# Side-chain changes in a minibinder against an Acidobacteriota DUF177 domain-containing protein

Target, a DUF177 domain-containing protein from Acidobacteriota: MIDLAQLPPEGATASGAAASLDLGDGTVLRDASWRVRVLPSDGDYFLEVKGAAVWEGACSRCLEPLDLSLELESRFLGSRDAALVSGGNHVIGSQDLDVVFLPEPAVDEEALAVEHFQLHAPMHPLCREDCAGLCPQCGKNWNKGPCSCRPDIVKEPGALAKALSGLKLNLEGD

Starting binder: QRRRYYRRYLIRRLFKIFQENFPKFFKRNFKYFKRFKGHGGSFRARAFLKEFLAMFKKFMKRLRRLL

Predicted complex (target, then binder):
Amino acid sequence: MIDLAQLPPEGATASGAAASLDLGDGTVLRDASWRVRVLPSDGDYFLEVKGAAVWEGACSRCLEPLDLSLELESRFLGSRDAALVSGGNHVIGSQDLDVVFLPEPAVDEEALAVEHFQLHAPMHPLCREDCAGLCPQCGKNWNKGPCSCRPDIVKEPGALAKALSGLKLNLEGD
Amino acid sequence: QRRRYYRRYLIRRLFKIFQENFPKFFKRNFKYFKRFKGHGGSFRARAFLKEFLAMFKKFMKRLRRLL
């Protein structure tokens, strides 16, 4: 707990760690650590959340077990004044910062960390960027070698195949 | 109680994270399509849909927790 009413001018930092951190959504992180820093900022508060953990799960393509390093860093402004929160983002320096309402005069660093870990848990975990996945017919992991299945290829595009071929990368292809 | 701090902010952050991850997912899937040249377009479309739905399910699960 960081007490905002007794916050010194240099701010305060609180940290924690857990060998097993339950996110409450069926995800349990291993070797989790977090640090929350709060600085006074012109009657409001600057908050920085840093965290690291190991996510244990399975590859989205080949389903093999895998561990991923999670690292997160988030920064935002907190205000005790609900009227200031209606405006959305603020630009400070080179970054946009969200402004949030702090309903209590204290910050629970573990609760804050859990919520940020939930946001940053992998949505598309892969064991490697070019994972070959499983054969849809026999289930063989193609990363471990080819299978003998050769599906008769549907050569005409379906409606979904046309839609996918029309999707362009909105990213630079680095 | 654990979510009293900024449900609206967390929802905005979740959407921003999804927006940042979707182009990355598409780029990964585009490279995956190249690996399967010689298979029919329906095969690649099914693979894409399966992966997209898995990712979208995770997104929706997190969104439901915040609502």
């Amino acid at each position: 707990m960081i007490d905002l009413a007794q916050l010194p001018p240099e701010g305060a930092t609180a940290s924690g760690a857990a060998a097993s951190l339950d996110l409450g959504d069926g995800t349990v992180l291993r070797d989790a650590s977090w640090r929350v820093r709060v600085l006074p900022s012109d009657g409001d508060y600057f908050l920085e959340v840093k965290g690291a953990a190991v996510w244990e799960g399975a590859c989205s393509r080949c389903l093999e077990p895998l561990d991923l390093s999670l690292e997160l860093e988030s920064r935002f402004l907190g205000s005790r004044d609900a009227a200031l929160v209606s405006g959305g983002n603020h630009v400070i320096g080179s970054q946009d910062l969200d402004v949030v309402f702090l309903p209590e005069p204290a910050v629970d660093e573990e609760a804050l960390a859990v919520e940020h870990f939930q946001l940053h848990a992998p949505m598309h975990p892969l064991c490697r960027e070019d994972c070959a996945g499983l054969c849809p017919q026999c289930g063989k992991n193609w990363n471990k070698g080819p299978c003998s299945c050769r599906p008769d290829i549907v050569k005409e595009p379906g409606a979904l195949a046309k839609a996918l071929s029309g999707l362009k990368l909105n990213l630079e292809g680095d | 109680q654990r979510r009293r701090y900024y449900r609206r902010y967390l929802i905005r952050r979740l959407f921003k994270i999804f927006q940042e991850n979707f182009p990355k997912f598409f780029k990964r899937n585009f490279k995956y399509f190249k690996r399967f040249k010689g298979h029919g377009g329906s095969f690649r479309a099914r693979a894409f849909l399966k992966e997209f739905l898995a990712m979208f399910k995770k997104f929706m699960k997190r969104l439901r927790r915040l609502l």

All structures and binding outcomes described here were computed, and none was measured.

Mutant 1. Changing binder Ala45 to Arg and Leu49 to Asn was predicted to weaken binding greatly. Neither second-helix residue had a stable contact with the target, yet the mutant could not be placed reliably. Lost contacts did not explain this; polar replacements may have disturbed the binder's own packing.

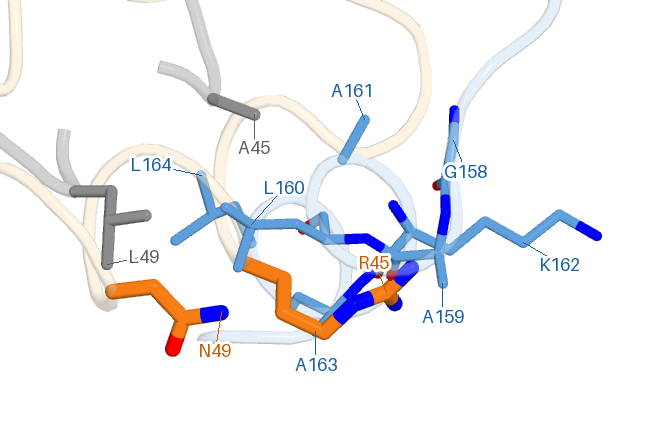
Ala45 to Arg and Leu49 to Asn, overlaid on the earlier pose near target Gly158 to Leu164, with old side chains gray, new ones orange and target residues blue. In every panel, a dashed line is a polar contact in that particular model; some don't hold up in repeat predictions, and the text doesn't count them.

Mutant 2. Binder Arg35 to Met with Phe36 to Met was expected to leave affinity about the same. Arg35, in the first helix, had hydrogen-bonded to the backbone of target Asp130, and Phe36, in the following loop, had rested against target Trp142. The binder shifted and neither methionine held a contact, suggesting that these interactions were dispensable.

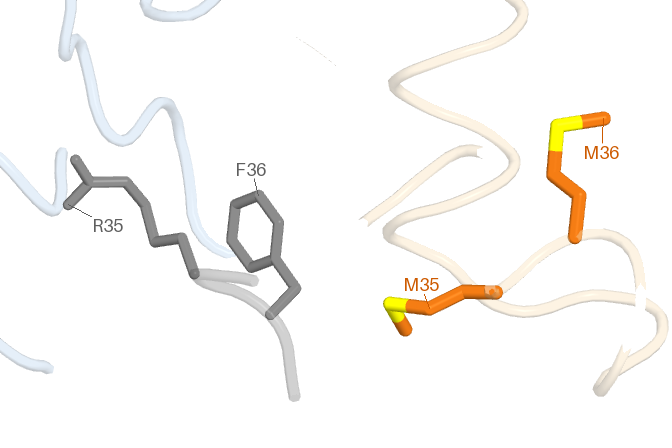
Arg35 to Met and Phe36 to Met, with the old binder overlaid on the new pose and no target residue close enough to draw.

Mutant 3. Together, binder Gly40 to Met, Ser42 to Tyr and Lys58 to Tyr were predicted to be harmful. Met40 reached from the loop to target Trp142 and Pro151, while Tyr42 found no lasting partner. Tyr58 stayed against target Met123, but its backbone hydrogen-bond partner became target Ala121 instead of Met123. As the binder moved, its Arg28 lost a hydrogen bond to target His124 and its Phe59 left Met123, losses that may have outweighed the new packing.

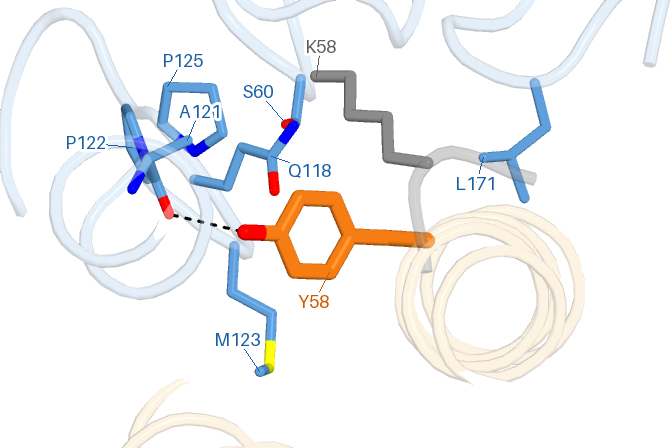
Lys58 to Tyr, with target Ala121, Pro122 and Met123.

Mutant 4. Binder Met55 to Phe was predicted to be harmless, without improving on the working design. Both side chains lay against target Met123 from the second helix. Although the pose moved, the ring apparently supplied much the same nonpolar surface as methionine.

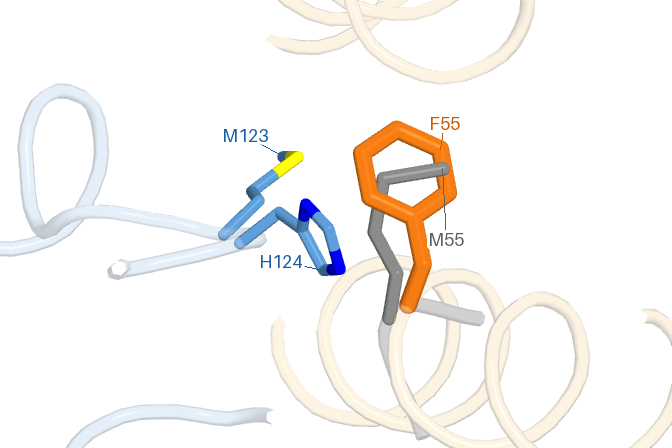
Met55 to Phe, with target Met123 and His124.

Mutant 5. A large reduction in affinity was expected from binder Phe25 to Trp, Phe26 to Ser and Glu51 to Lys, and no dependable complex emerged. Phe25 had touched target His124, whereas Phe26 had no regular partner. Glu51, in the second helix, had formed a salt bridge with target Arg61 and a hydrogen bond with His124. Lysine would bring a positive charge toward that arginine, a plausible cause that was not isolated.

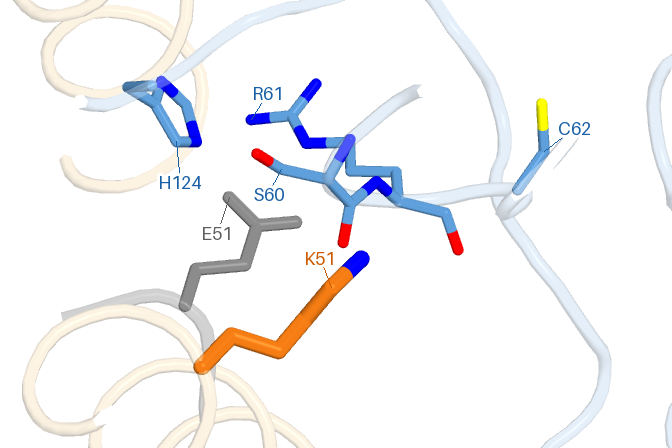
Glu51 to Lys, overlaid on the earlier pose beside target Arg61 and His124.

Mutant 6. Binder Tyr9 to Ala with Phe48 to Thr was predicted to weaken binding. Tyr9, in the first helix, had covered target Phe76, Asp98 and Val100 and hydrogen-bonded to target His116; alanine only grazed this patch. Binder Arg13 gained a salt bridge to Asp98 in the shifted pose, evidently without compensating. Position 48 had no persistent target contact either way, although threonine might have affected the fold.

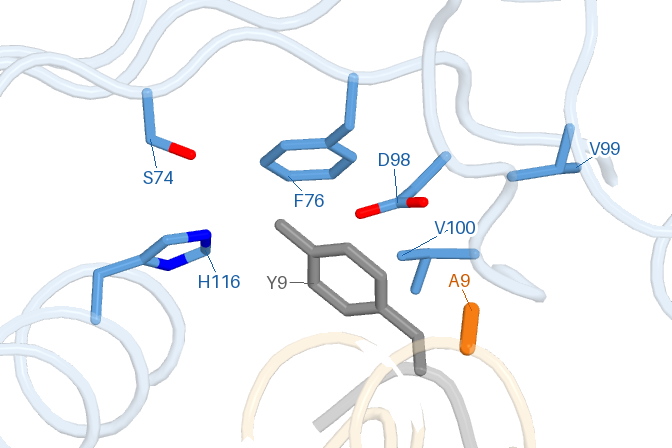
Tyr9 to Ala, with target Phe76, Asp98, Val100 and His116.

Mutant 7. Changing binder Lys24 to Met had no appreciable effect on predicted affinity. Neither side chain engaged the target consistently, so the charge at this first-helix position seemed unimportant.

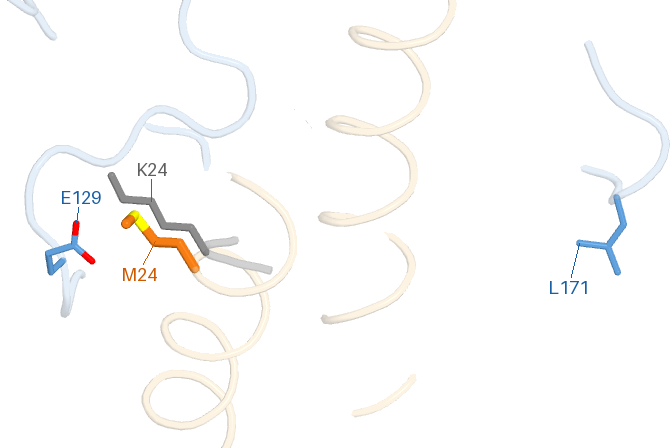
Lys24 to Met, with target Glu129 and Leu171.

Mutant 8. Binder Glu51 to Ser, Phe59 to Tyr and Arg65 to Lys were together expected to reduce affinity sharply, and the binding mode became uncertain. Serine could not replace the salt bridge to target Arg61. Tyrosine added a hydroxyl to a ring that had lain against nonpolar target Met123, and lysine offered fewer donors where Arg65 had bonded to the backbone of target Leu23 and Gly24. Any of these could have contributed.

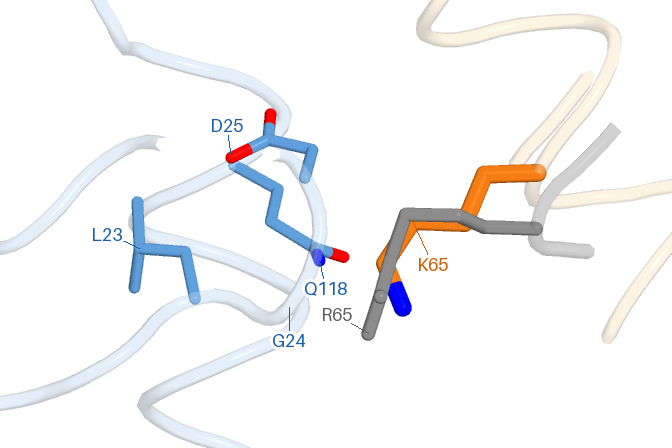
Arg65 to Lys, with target Leu23, Gly24, Asp25 and Gln118.

Mutant 9. The combination of binder Ile17 to Arg, Met55 to Asn and Arg62 to Lys was predicted to be very harmful, leaving no credible placement. Ile17 had nestled against target Leu119 and His120, and Met55 against target Met123, so polar groups probably suited these surfaces poorly. Lysine may also have failed to reproduce the hydrogen bonds from Arg62 to the backbone of target Ala121 and Pro122.

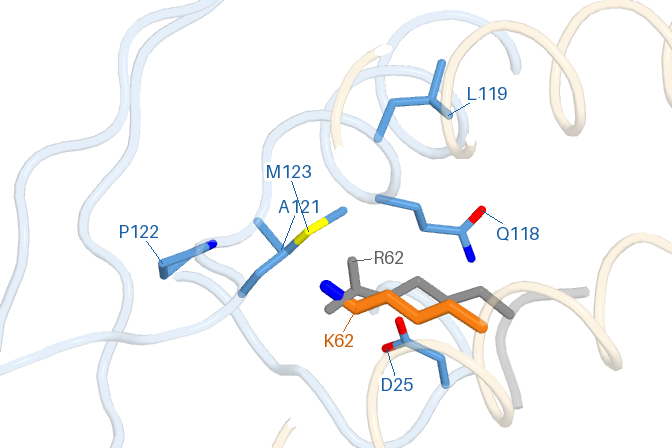
Arg62 to Lys, with target Leu119, Ala121, Pro122 and Met123.

Mutant 10. With binder Phe26 to Val and Glu51 to Lys, predicted binding was much weaker and the complex was poorly defined. As in mutant 5, the acidic partner of target Arg61 became basic. Repulsion was again a reasonable inference, but both mutants also removed Phe26, which might have supported the binder's fold.

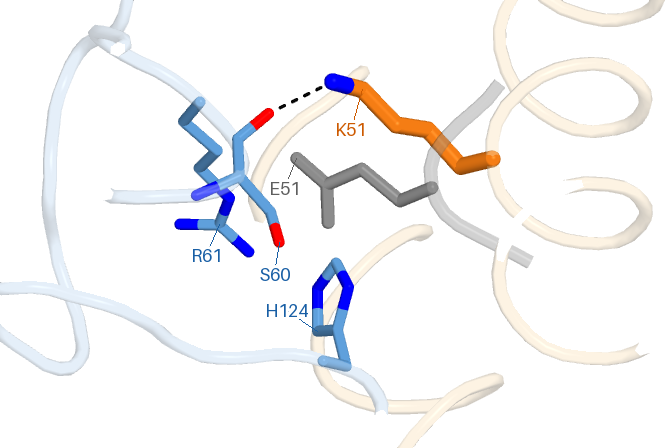
Glu51 to Lys, with target Ser60, Arg61 and His124.

Mutant 11. Binder Arg12 to Lys, Arg28 to Phe and Glu51 to Gly were expected to reduce affinity, and the mutant found no convincing pose. Arg12 had paired with target Asp98, a role lysine could in principle retain. Phenylalanine could not make the polar contacts of Arg28 with target His124 and Glu129. Glycine removed the salt bridge to target Arg61 and may have loosened the second helix.

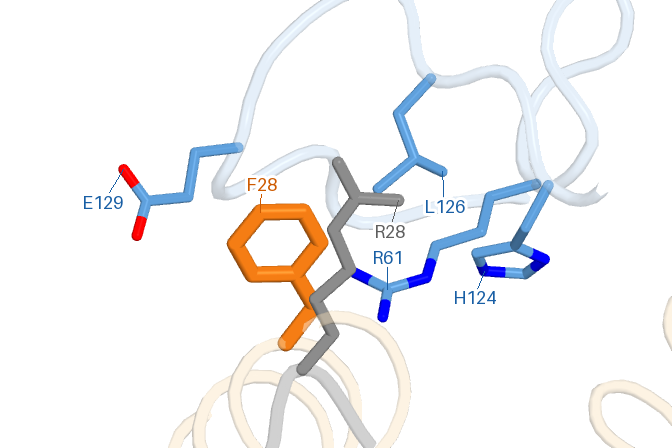
Arg28 to Phe, with target Arg61, His124, Leu126 and Glu129.

Mutant 12. Binder Gly41 to Glu left predicted binding essentially unchanged. This position, at the start of the second helix, stayed out of regular contact with the target. Binder Tyr5 newly touched target Val85 and Ser86, with no evident benefit. The starting sequence remained the working design.

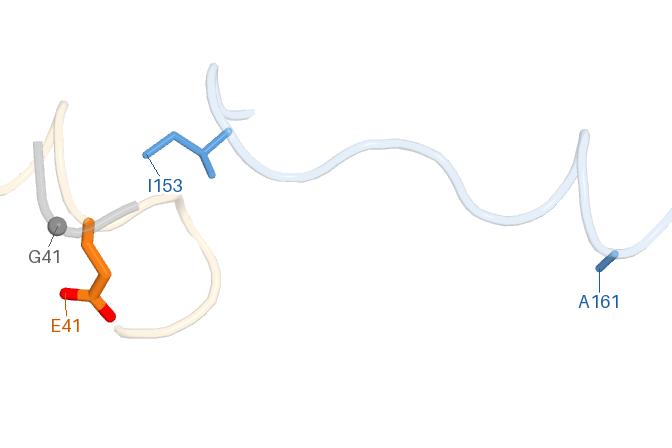
Gly41 to Glu, with target Ile153 and Ala161.

Mutant 13. Changing binder Arg28 to Ser, Phe36 to Tyr and Lys58 to Val was predicted to strengthen binding, and all three changes entered the working design. Ser28 gave up the arginine's bonds to target His124 and salt bridge to target Glu129, but hydrogen-bonded to target Arg61 and the Glu129 backbone. Tyr36 kept target Trp142 and added target Pro136. Val58 lost a backbone hydrogen bond but stayed against target Met123, which binder Phe18 now also reached. Less positive charge near Arg61 or better nonpolar packing may have helped, though no change was tested alone.

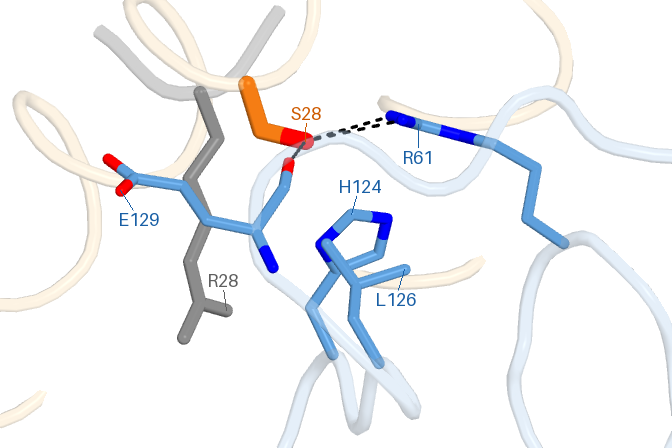
Arg28 to Ser, with target Arg61, His124, Leu126 and Glu129.

Mutant 14. Binder Tyr32 to Arg with Ser42 to Lys was expected to enhance affinity, and both were carried forward. Arg32, in the first helix, packed against target Arg61 and Ala132 as tyrosine had, and bonded to the Ala132 backbone, despite bringing like charges together. Lys42 had no lasting partner. The changed residues' contacts did not explain the gain, but in the shifted pose binder Arg35 bonded to target Asn143 and binder Tyr36 reached Ala132.

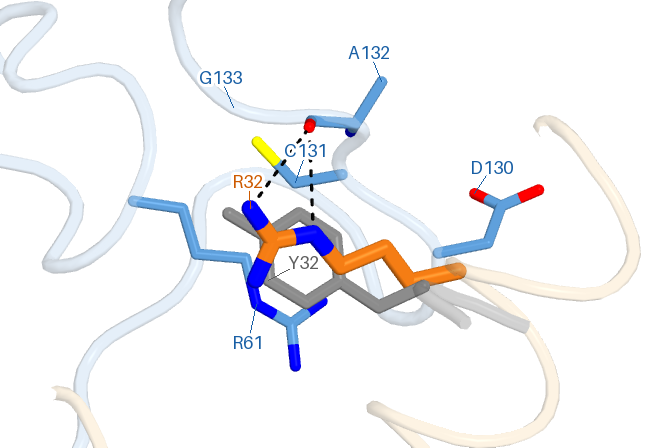
Tyr32 to Arg, with the old binder overlaid on the new pose near target Arg61, Asp130 and Ala132.

Mutant 15. On its own, binder Tyr9 to Phe was predicted to be helpful, and it joined the working design. The ring remained against target Phe76, Asp98 and Val100, while the hydrogen bond to target His116 disappeared. The binder shifted, and its Arg13 gained a salt bridge to Asp98 and a hydrogen bond to the backbone of target Arg75. Since Arg13 had made these contacts in mutant 6 too, the benefit probably depended on keeping the ring while removing the hydroxyl.

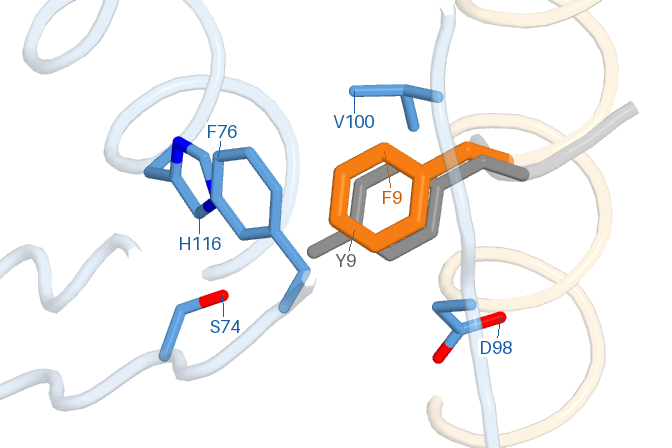
Tyr9 to Phe, with target Phe76, Asp98, Val100 and His116.

Mutant 16. Binder Arg13 to Ile with Lys27 to Arg was predicted to weaken binding severely, and the mutant could not be positioned with certainty. Arg13 had linked the first helix to target Ser74, the Arg75 backbone and Asp98, polar interactions that isoleucine cannot form. Lys27 had only brushed target Glu129 and its replacement kept the charge, making position 13 the likelier cause.

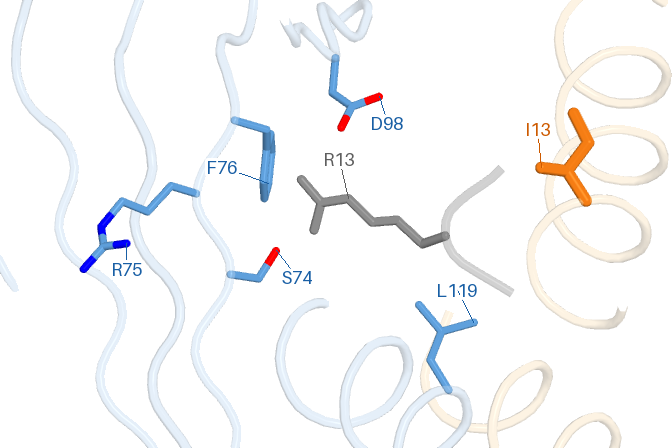
Arg13 to Ile, overlaid on the earlier pose near target Ser74, Arg75 and Asp98.

Mutant 17. Affinity was expected to stay about level with binder Phe25 to Leu, and the change was not kept. Leucine met target His124 as phenylalanine had, suggesting that aromaticity was unnecessary here. In the shifted pose, binder Phe9 gained contact with target His116, while binder Arg35 lost its bond to target Asn143.

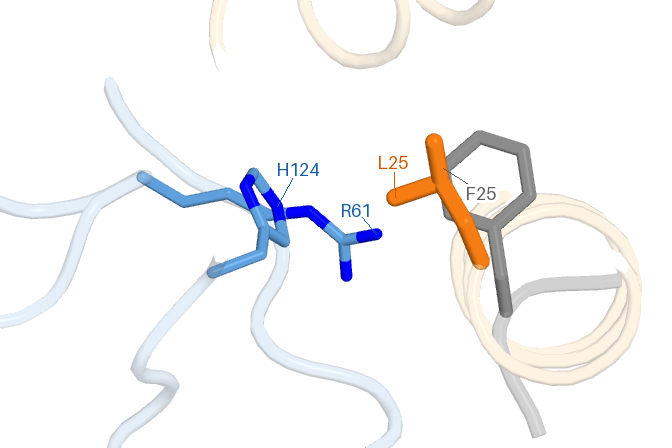
Phe25 to Leu, with target Arg61 and His124.

The best design overall was mutant 15, predicted to bind far more strongly than the starting binder, with a confidently modelled interface. It carried Tyr9 to Phe, Arg28 to Ser, Tyr32 to Arg, Phe36 to Tyr, Ser42 to Lys and Lys58 to Val.

Final binder: QRRRYYRRFLIRRLFKIFQENFPKFFKSNFKRFKRYKGHGGKFRARAFLKEFLAMFKVFMKRLRRLL

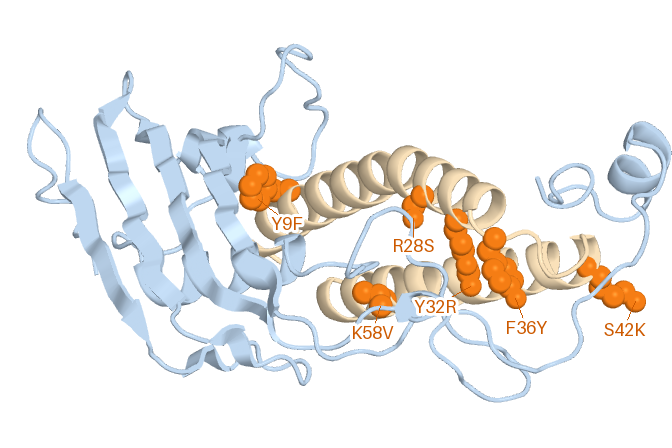
The final complex, with the target pale blue, the binder pale orange and side chains differing from the start as orange spheres.

Overall, the predictions favored a nonpolar binder face bordered by specific polar contacts. At binder position 9, phenylalanine was preferred to tyrosine against target Phe76 and Val100, the only gain traced to a single change. Binder Leu10, Leu14 and Ile17 covered target Leu119, while binder Phe18, Met55, Val58 and Phe59 surrounded target Met123. Nonpolar exchanges were tolerated at binder positions 25 and 55, and binder Tyr36 and Phe43 lay against target Trp142.

Among the binder's polar residues, the predictions favored Arg13 beside target Asp98, Glu51 opposite target Arg61 and Arg62 along the target backbone at Ala121 and Pro122. Binder Ser28 and Arg32 near Arg61 belonged to favorable combinations. These preferences all rested on grouped changes. Every mutant lacking Glu51 had weaker predicted binding, as did those that removed Arg13, cut position 9 to alanine or made positions 17 and 55 polar, so the models argued against such changes. Binder positions 24 and 41 accepted substitution, but the result at positions 45 and 49 cautioned against assuming that residues without target contacts were free to vary.